User: The target is a nucleotide-binding protein from Nitrososphaerota.

Target sequence: MATREDFSRAAESGKVLAARCPKCSALHLAMTRFCPACGSRGLVAEEVEGRGTVATYTIITVAPEGFEGHTPYAWVVMAIDGTPLRVSGFMAGVASPADLPVGTRVRVAGHDERGVLIERS

Starting minibinder: ENLRRFMKDAREKYPGFDLRFEIVGDILVVEAKLPGHKPFKMEIPLTPDNNVREAFESHMDFVSARLGA

The two are predicted to dock like this:
């Protein structure tokens, strides 16, 4: 099973750490010990390029604990190119819907206490 | 009507939170408060292309996990 450190390292390189099922070839985010699709074990770690498009988002105007000083920001759900995977994370400097139309090209830029960091490509 | 169902489902999914909803133009404003913690506020665009439920739940799941809710 991949560690949080492994996931963070991949994100710092602009990648998303995934897990591929050896039986059914389904691709998942690297958080499970067995395949959600077929129940097989022995998932194999696989890094995918952290590039894609904004699928959906919300704009945070009053921060939860730990995010004081970071507003306004978007919490972005990013659809990863060439995969069925989606990853969510923090995008700085988004104050209104005009700043981030659905379909905007984005990339994974890192990982820190705010989670996955996402930027415009 | 779809927003009423969303709001009911949201309260059921996150029962520890006090959730307040307001529609302002084409924006759903959500204020979330967990007892003992500061409230936070989200603005979710109500456009056809934005999946309100996915947008709301992705952030709520992240915050609830950090707050131990």
């Amino acid at each position: 099973m991949a560690t949080r450190e492994d996931f963070s390292r991949a994100a710092e390189s602009g990648k998303v750490l995934a897990a591929r099922c050896p039986k059914c070839s389904a691709l998942h985010l690297a958080m499970t010990r067995f395949c959600p699709a077929c129940g097989s074990r022995g998932l194999v770690a696989e890094e995918v390029e952290g590039r894609g498009t904004v699928a959906t988002y919300t704009i945070i105007t009053v921060a939860p604990e730990g995010f004081e000083g970071h507003t306004p920001y978007a919490w972005v759900v990013m659809a990863i190119d060439g995969t069925p995977l989606r990853v969510s994370g923090f995008m700085a400097g988004v104050a209104s819907p005009a700043d981030l139309p659905v379909g905007t090209r984005v990339r994974v830029a890192g990982h820190d206490e705010r989670g996955v960091l996402i930027e415009r490509s | 009507e779809n927003l009423r169902r969303f709001m009911k489902d949201a309260r059921e999914k996150y029962p520890g939170f006090d959730l307040r909803f307001e529609i302002v133009g084409d924006i759903l404003v959500v204020e979330a408060k967990l007892p003992g913690h500061k409230p936070f506020k989200m603005e979710i665009p109500l456009t056809p292309d934005n999946n309100v439920r996915e947008a709301f739940e992705s952030h709520m799941d992240f915050v609830s996990a950090r707050l131990g809710a």

All structures and binding outcomes here are computed predictions, not measurements.

Is the binder edit Glu54Gln expected to increase affinity for the target?

Expert: No; a decrease is expected. Glu54, in the binder's second helix, forms a salt bridge with target Arg86. Glutamine still rests against target Thr56 and Val77 but offers Arg86 only a neutral hydrogen bond, suggesting that the negative charge matters. The starting design remains the reference, the best so far, on which each trial builds.

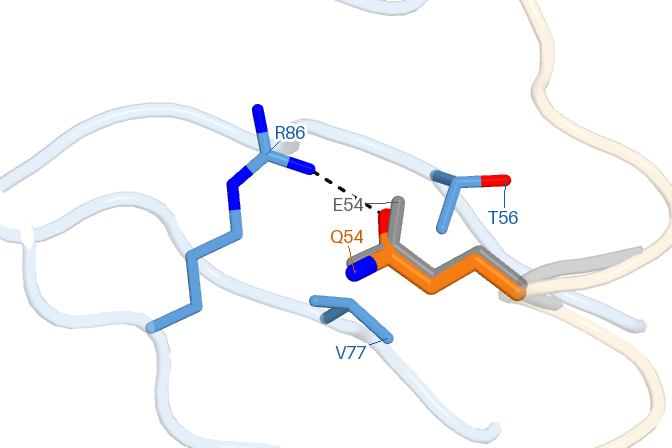
Glu54Gln beside target Thr56, Val77 and Arg86, with the old side chain gray, the new one orange and target residues blue. Throughout, dashed lines are the polar contacts of just the one model drawn; the text counts only contacts that most of the models share.

User: What happens to binding with Ile44Val + Glu54Arg?

Expert: Predicted binding deteriorates, so neither edit is kept. Arg54 replaces the salt bridge with a positive charge near target Arg86. Val44 settles against target Thr58, and binder Ser58 gains hydrogen bonds, while binder Ala55 loses target Thr56. Repulsion is a plausible cause, though neither edit is isolated.

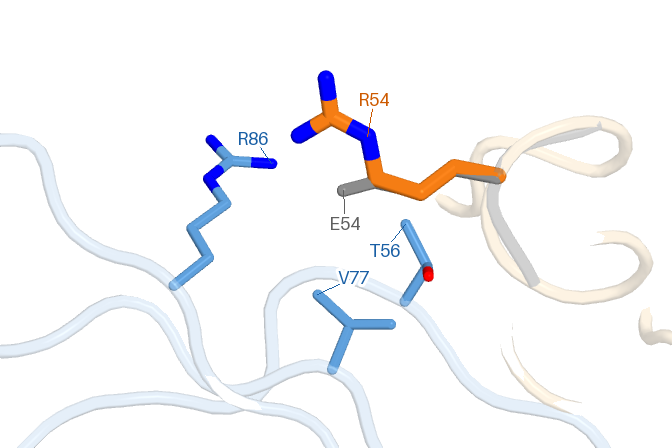
Glu54Arg with target Thr56, Val77 and Arg86.

User: Is Phe40Asn affinity-enhancing, affinity-reducing or affinity-neutral?

Expert: Strongly affinity-reducing, by prediction, and it is dropped. Phe40, on the binder's third strand, covers target Ala63 and Pro64. Asparagine reaches only Pro64, and binder Met42 and Leu67 lose target Ile60 and Glu65, respectively. A small polar group probably suits this nonpolar patch poorly.

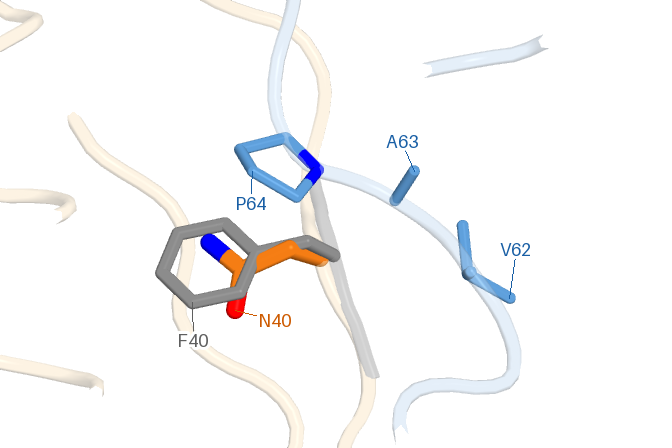
Phe40Asn with target Val62, Ala63 and Pro64.

User: Does Glu43Asn show enhanced affinity over the reference?

Expert: Yes, predicted affinity is enhanced, and this becomes the reference. Either residue hydrogen-bonds through its backbone to target Thr58 and Ile59, pairing strand with strand. The edit gives up contact with target Thr61, and binder Met42 loses target Ile60, so the contacts do not explain the gain.

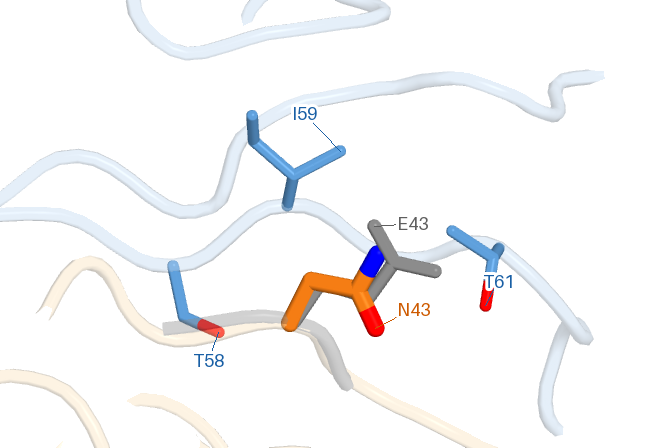
Glu43Asn with target Thr58, Ile59 and Thr61.

User: Does Pro39Ala undermine what the reference does well?

Expert: No, it is predicted to keep pace, and the reference stands. Both residues merely graze target Val62 and Ala63 from a loop, so little seems at stake, although binder Glu54 fits less closely against target Arg86.

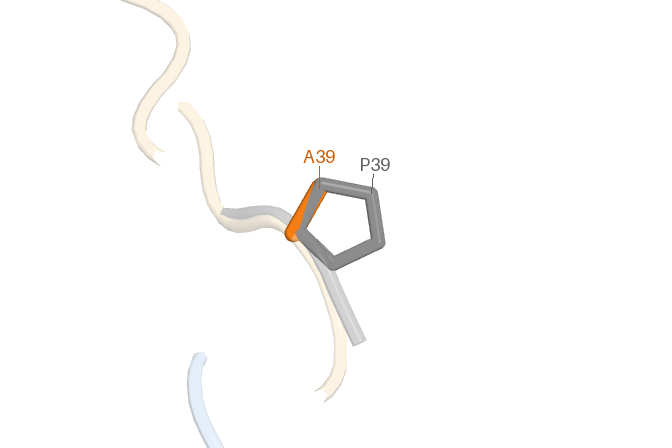
Pro39Ala, with no target residue near enough to draw.

User: Is Ser58Met expected to increase affinity?

Expert: No; a decrease is expected, so serine stays. Methionine keeps this helix position's backbone hydrogen bond to target Trp75 and adds contact with target Val77 and Ser88. Despite further gains elsewhere, binder His59 loses its hydrogen bond to target Tyr73. The extra bulk may shift the helix.

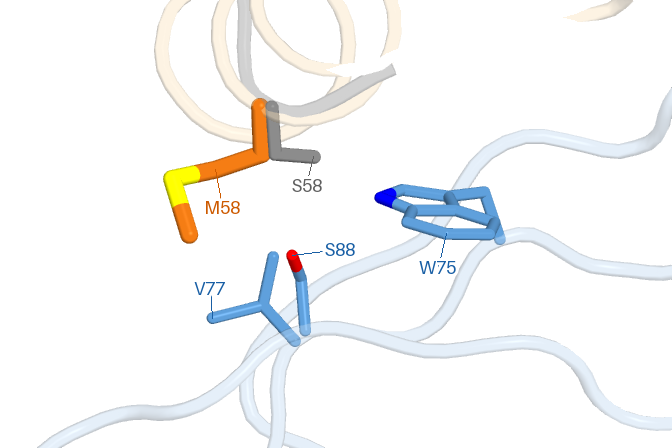
Ser58Met with target Trp75, Val77 and Ser88.

User: What happens when the binder carries Met42Lys + Phe62Lys?

Expert: Predicted binding deteriorates sharply, and both are discarded. In the reference, Met42 lies against target Thr58, and Phe62 against target Phe67, Trp75, Arg114 and Gly115. The variant cannot be placed reliably, so its contacts are unknown. Burying charges may be costly, but neither edit can be blamed individually.

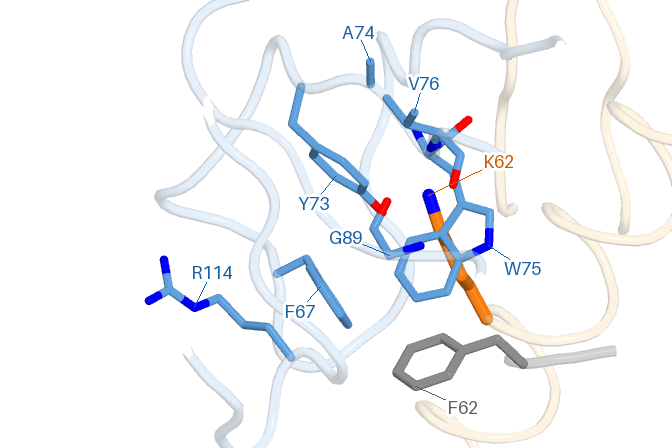
Phe62Lys, overlaid on the reference's pose, with target residues including Phe67, Tyr73, Trp75 and Arg114.

User: How would you categorise Phe40Leu?

Expert: Affinity-reducing in the model, so phenylalanine stays. Leucine holds target Pro64 but loses Ala63, and binder Phe62 loses target Gly115. The penalty is milder than with asparagine, suggesting that nonpolar character helps and a broad ring helps more.

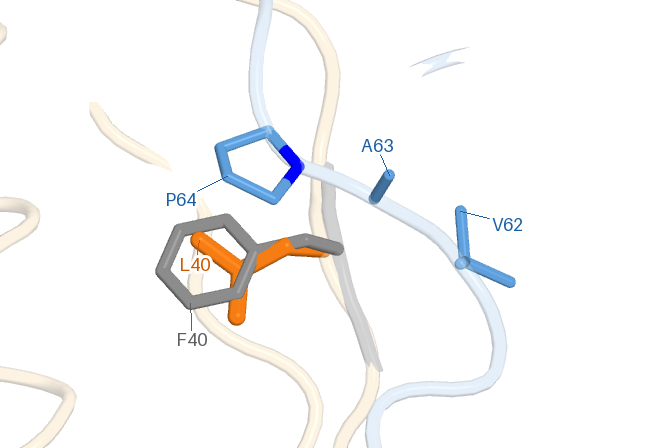
Phe40Leu with target Val62, Ala63 and Pro64.

User: Does Asn51Ser + Ser58Ala show enhanced affinity over the reference?

Expert: Yes, computed affinity is enhanced, and both edits join Asn43 in the reference. Loop residue 51 still touches target Thr56, and the backbone hydrogen bonds to target Thr56 and Trp75 persist. Binder Glu54 fits less closely against target Arg86. These contacts do not explain the improvement, and neither edit can take sole credit.

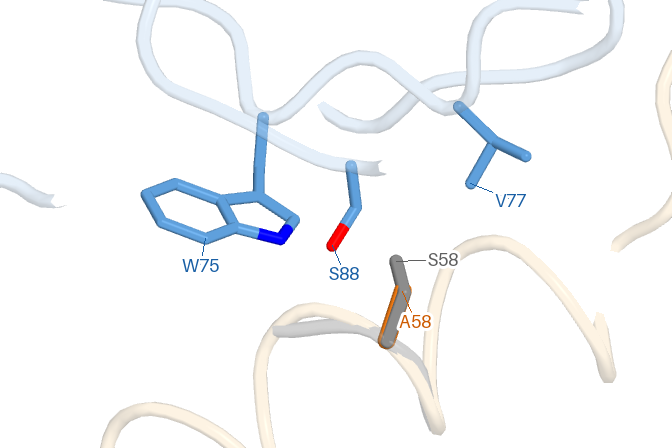
Ser58Ala with target Trp75, Val77 and Ser88.

User: Does Ile44Thr undermine the reference's binding?

Expert: No, it keeps pace in the predictions, but is not adopted. Isoleucine, on the third strand, only brushes target Tyr57 and Thr58. Threonine contacts and hydrogen-bonds to Thr58, while binder Ile27 loses target Pro97. The changes may offset each other.

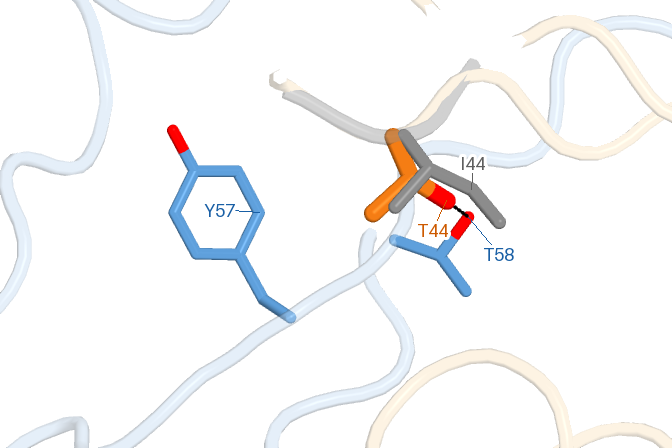
Ile44Thr with target Tyr57 and Thr58.

User: Is Pro35Lys expected to increase affinity?

Expert: No; no change is expected, and proline stays. Neither residue makes lasting contact with the target from this loop, which probably explains the indifference.

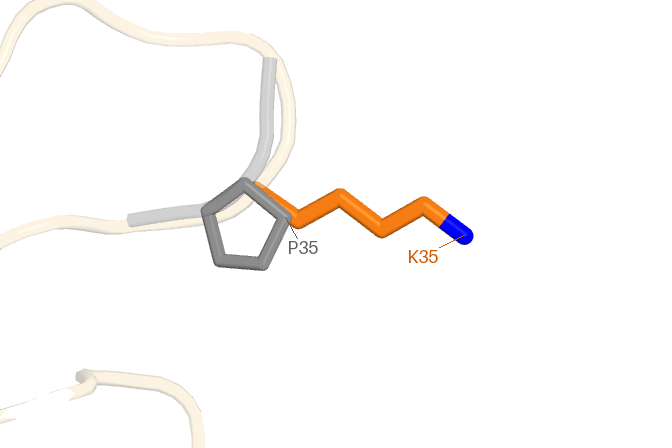
Pro35Lys, with no target residue near enough to draw.

User: What happens to binding with Pro39Ala on the current reference?

Expert: Predicted binding again stays level, and the edit is left out. Position 39 still only skims target Val62 and Ala63. Neighbouring binder Lys38 gains contact with target Glu65, without evident benefit.

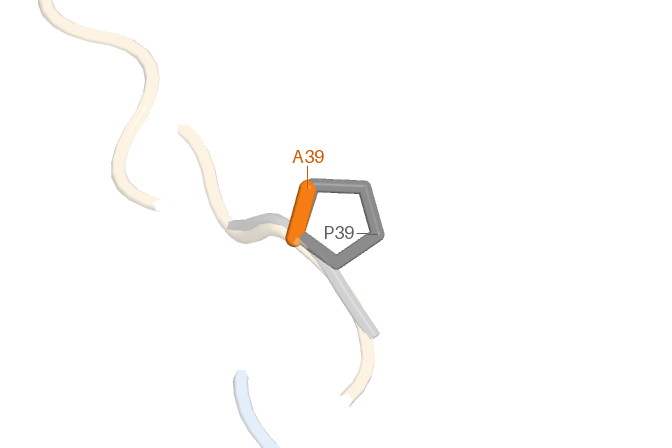
Pro39Ala, with the target too distant to draw.

User: Is Phe62Tyr affinity-enhancing, affinity-reducing or affinity-neutral?

Expert: Affinity-neutral, as modelled, so phenylalanine remains. Tyrosine preserves the ring's contacts and adds hydrogen bonds to the target backbone at Glu113, Arg114 and Gly115. These may only repay the cost of taking polar groups out of water.

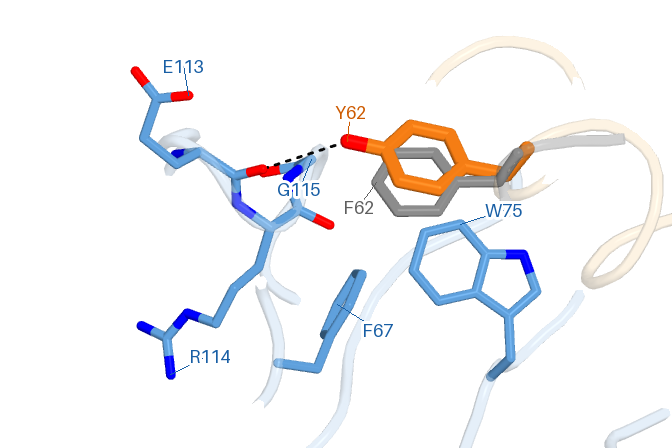
Phe62Tyr with target Phe67, Trp75, Glu113, Arg114 and Gly115.

User: Does Asp49Gly show enhanced affinity over the reference?

Expert: No, predicted affinity is comparable, and the reference holds. Aspartate leans on target Val102 from a loop, whereas glycine hardly reaches target Ala55 or Val102. Binder Glu54 regains close contact with target Arg86. The aspartate side chain appears dispensable.

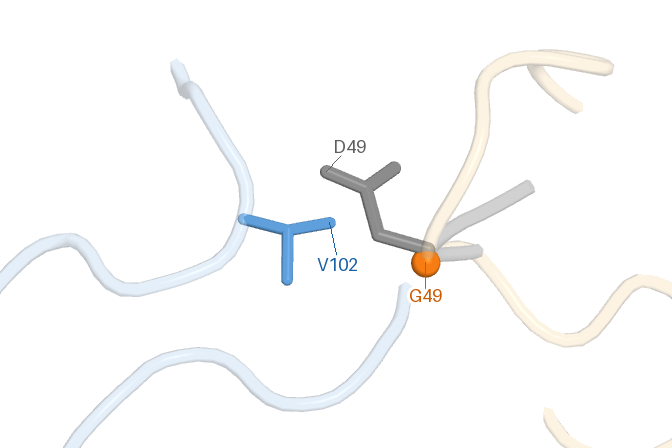
Asp49Gly with target Val102.

User: Does Glu12Arg + Val30Thr undermine what the reference does well?

Expert: No, the pair is expected to keep pace, and is not carried forward. These positions, in the binder's first helix and second strand, have no persistent target contact before or after.

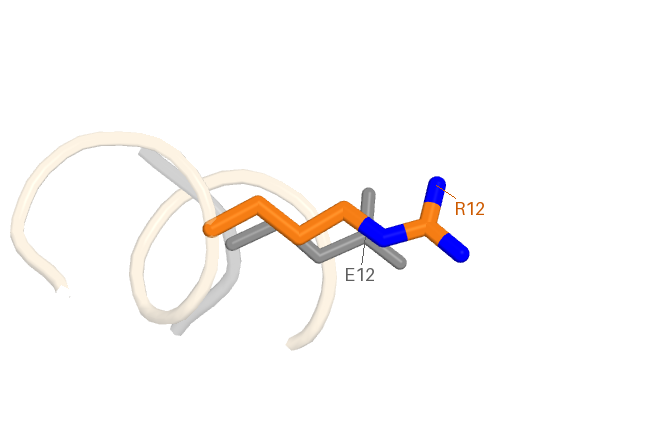
Glu12Arg, with no target residue near enough to draw.

User: Is Phe62Arg expected to increase affinity?

Expert: No; no change is expected, so the reference stands. Arginine still lies against target Trp75 but trades the ring's other contacts for hydrogen bonds to the target backbone at Glu113 and Arg114. Binder His59 gains target Pro64. Positive charge at 62 thus seems tolerable, and insufficient alone to explain the earlier double-lysine result.

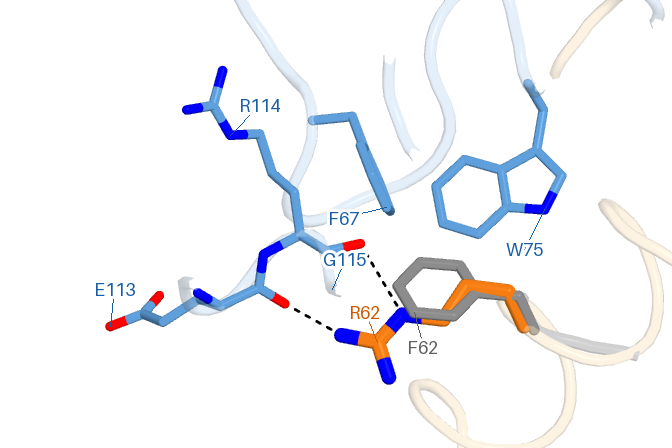
Phe62Arg with target Phe67, Trp75, Glu113, Arg114 and Gly115.

User: What happens to binding with Asn43Val + His59Val?

Expert: Predicted binding deteriorates greatly, and neither edit is kept. Val43 stays paired with target Ile59 but loses the hydrogen bond to target Thr58. Val59 still touches target Thr58, Ile60 and Trp75 but cannot make histidine's hydrogen bond to target Tyr73. Elsewhere, the binder's strand gains contacts while its His37, Asn50 and Glu54 lose some. The missing hydrogen bonds may matter, but the edits' effects cannot be separated.

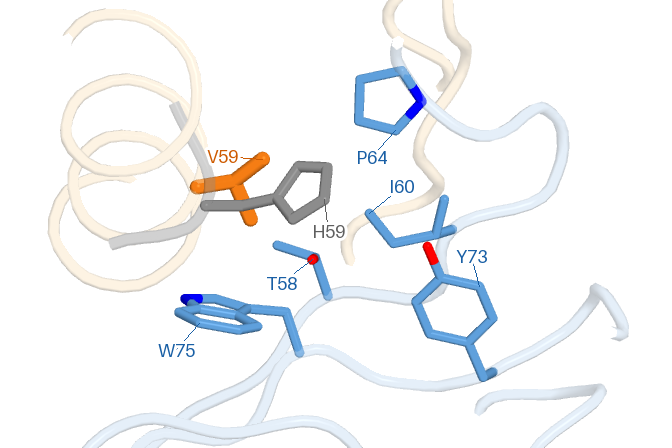
His59Val with target Thr58, Ile60, Pro64, Tyr73 and Trp75.

User: Which design is best overall, and what does this target want?

Expert: The best carries Glu43Asn + Asn51Ser + Ser58Ala, with a confidently modelled interface and better predicted binding than the start.

Final sequence: ENLRRFMKDAREKYPGFDLRFEIVGDILVVEAKLPGHKPFKMNIPLTPDNSVREAFEAHMDFVSARLGA

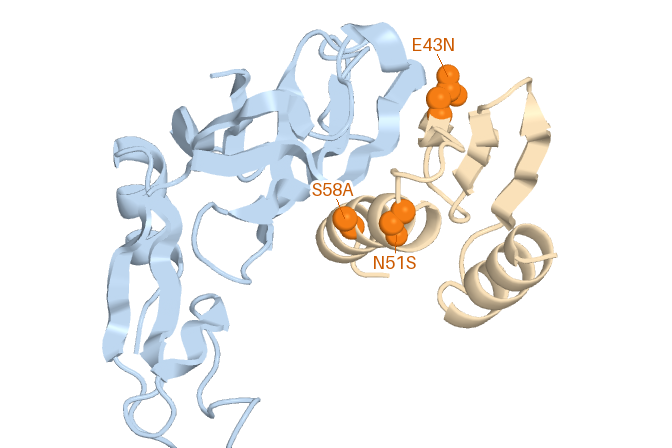
The final complex, with the target pale blue, the binder pale orange and side chains that differ from the start as orange spheres.

The predictions favor a binder strand whose residues 41 and 43 bond through their backbones along target Thr58 to Val62, with asparagine preferred to glutamate at 43. Alongside, they favor a large nonpolar ring at binder position 40, over target Pro64.

On the binder's helix, they favor a negative charge at 54 facing target Arg86, and a small residue at 58, best as alanine together with loop Ser51. Position 62 accepts phenylalanine, tyrosine or arginine, all lying against target Trp75. Keeping binder Met42 and His59 is prudent, though the evidence comes from paired edits.

They disfavor smaller or polar residues at 40, neutral or positive ones at 54, bulk at 58, lysines together at 42 and 62, and valines together at 43 and 59.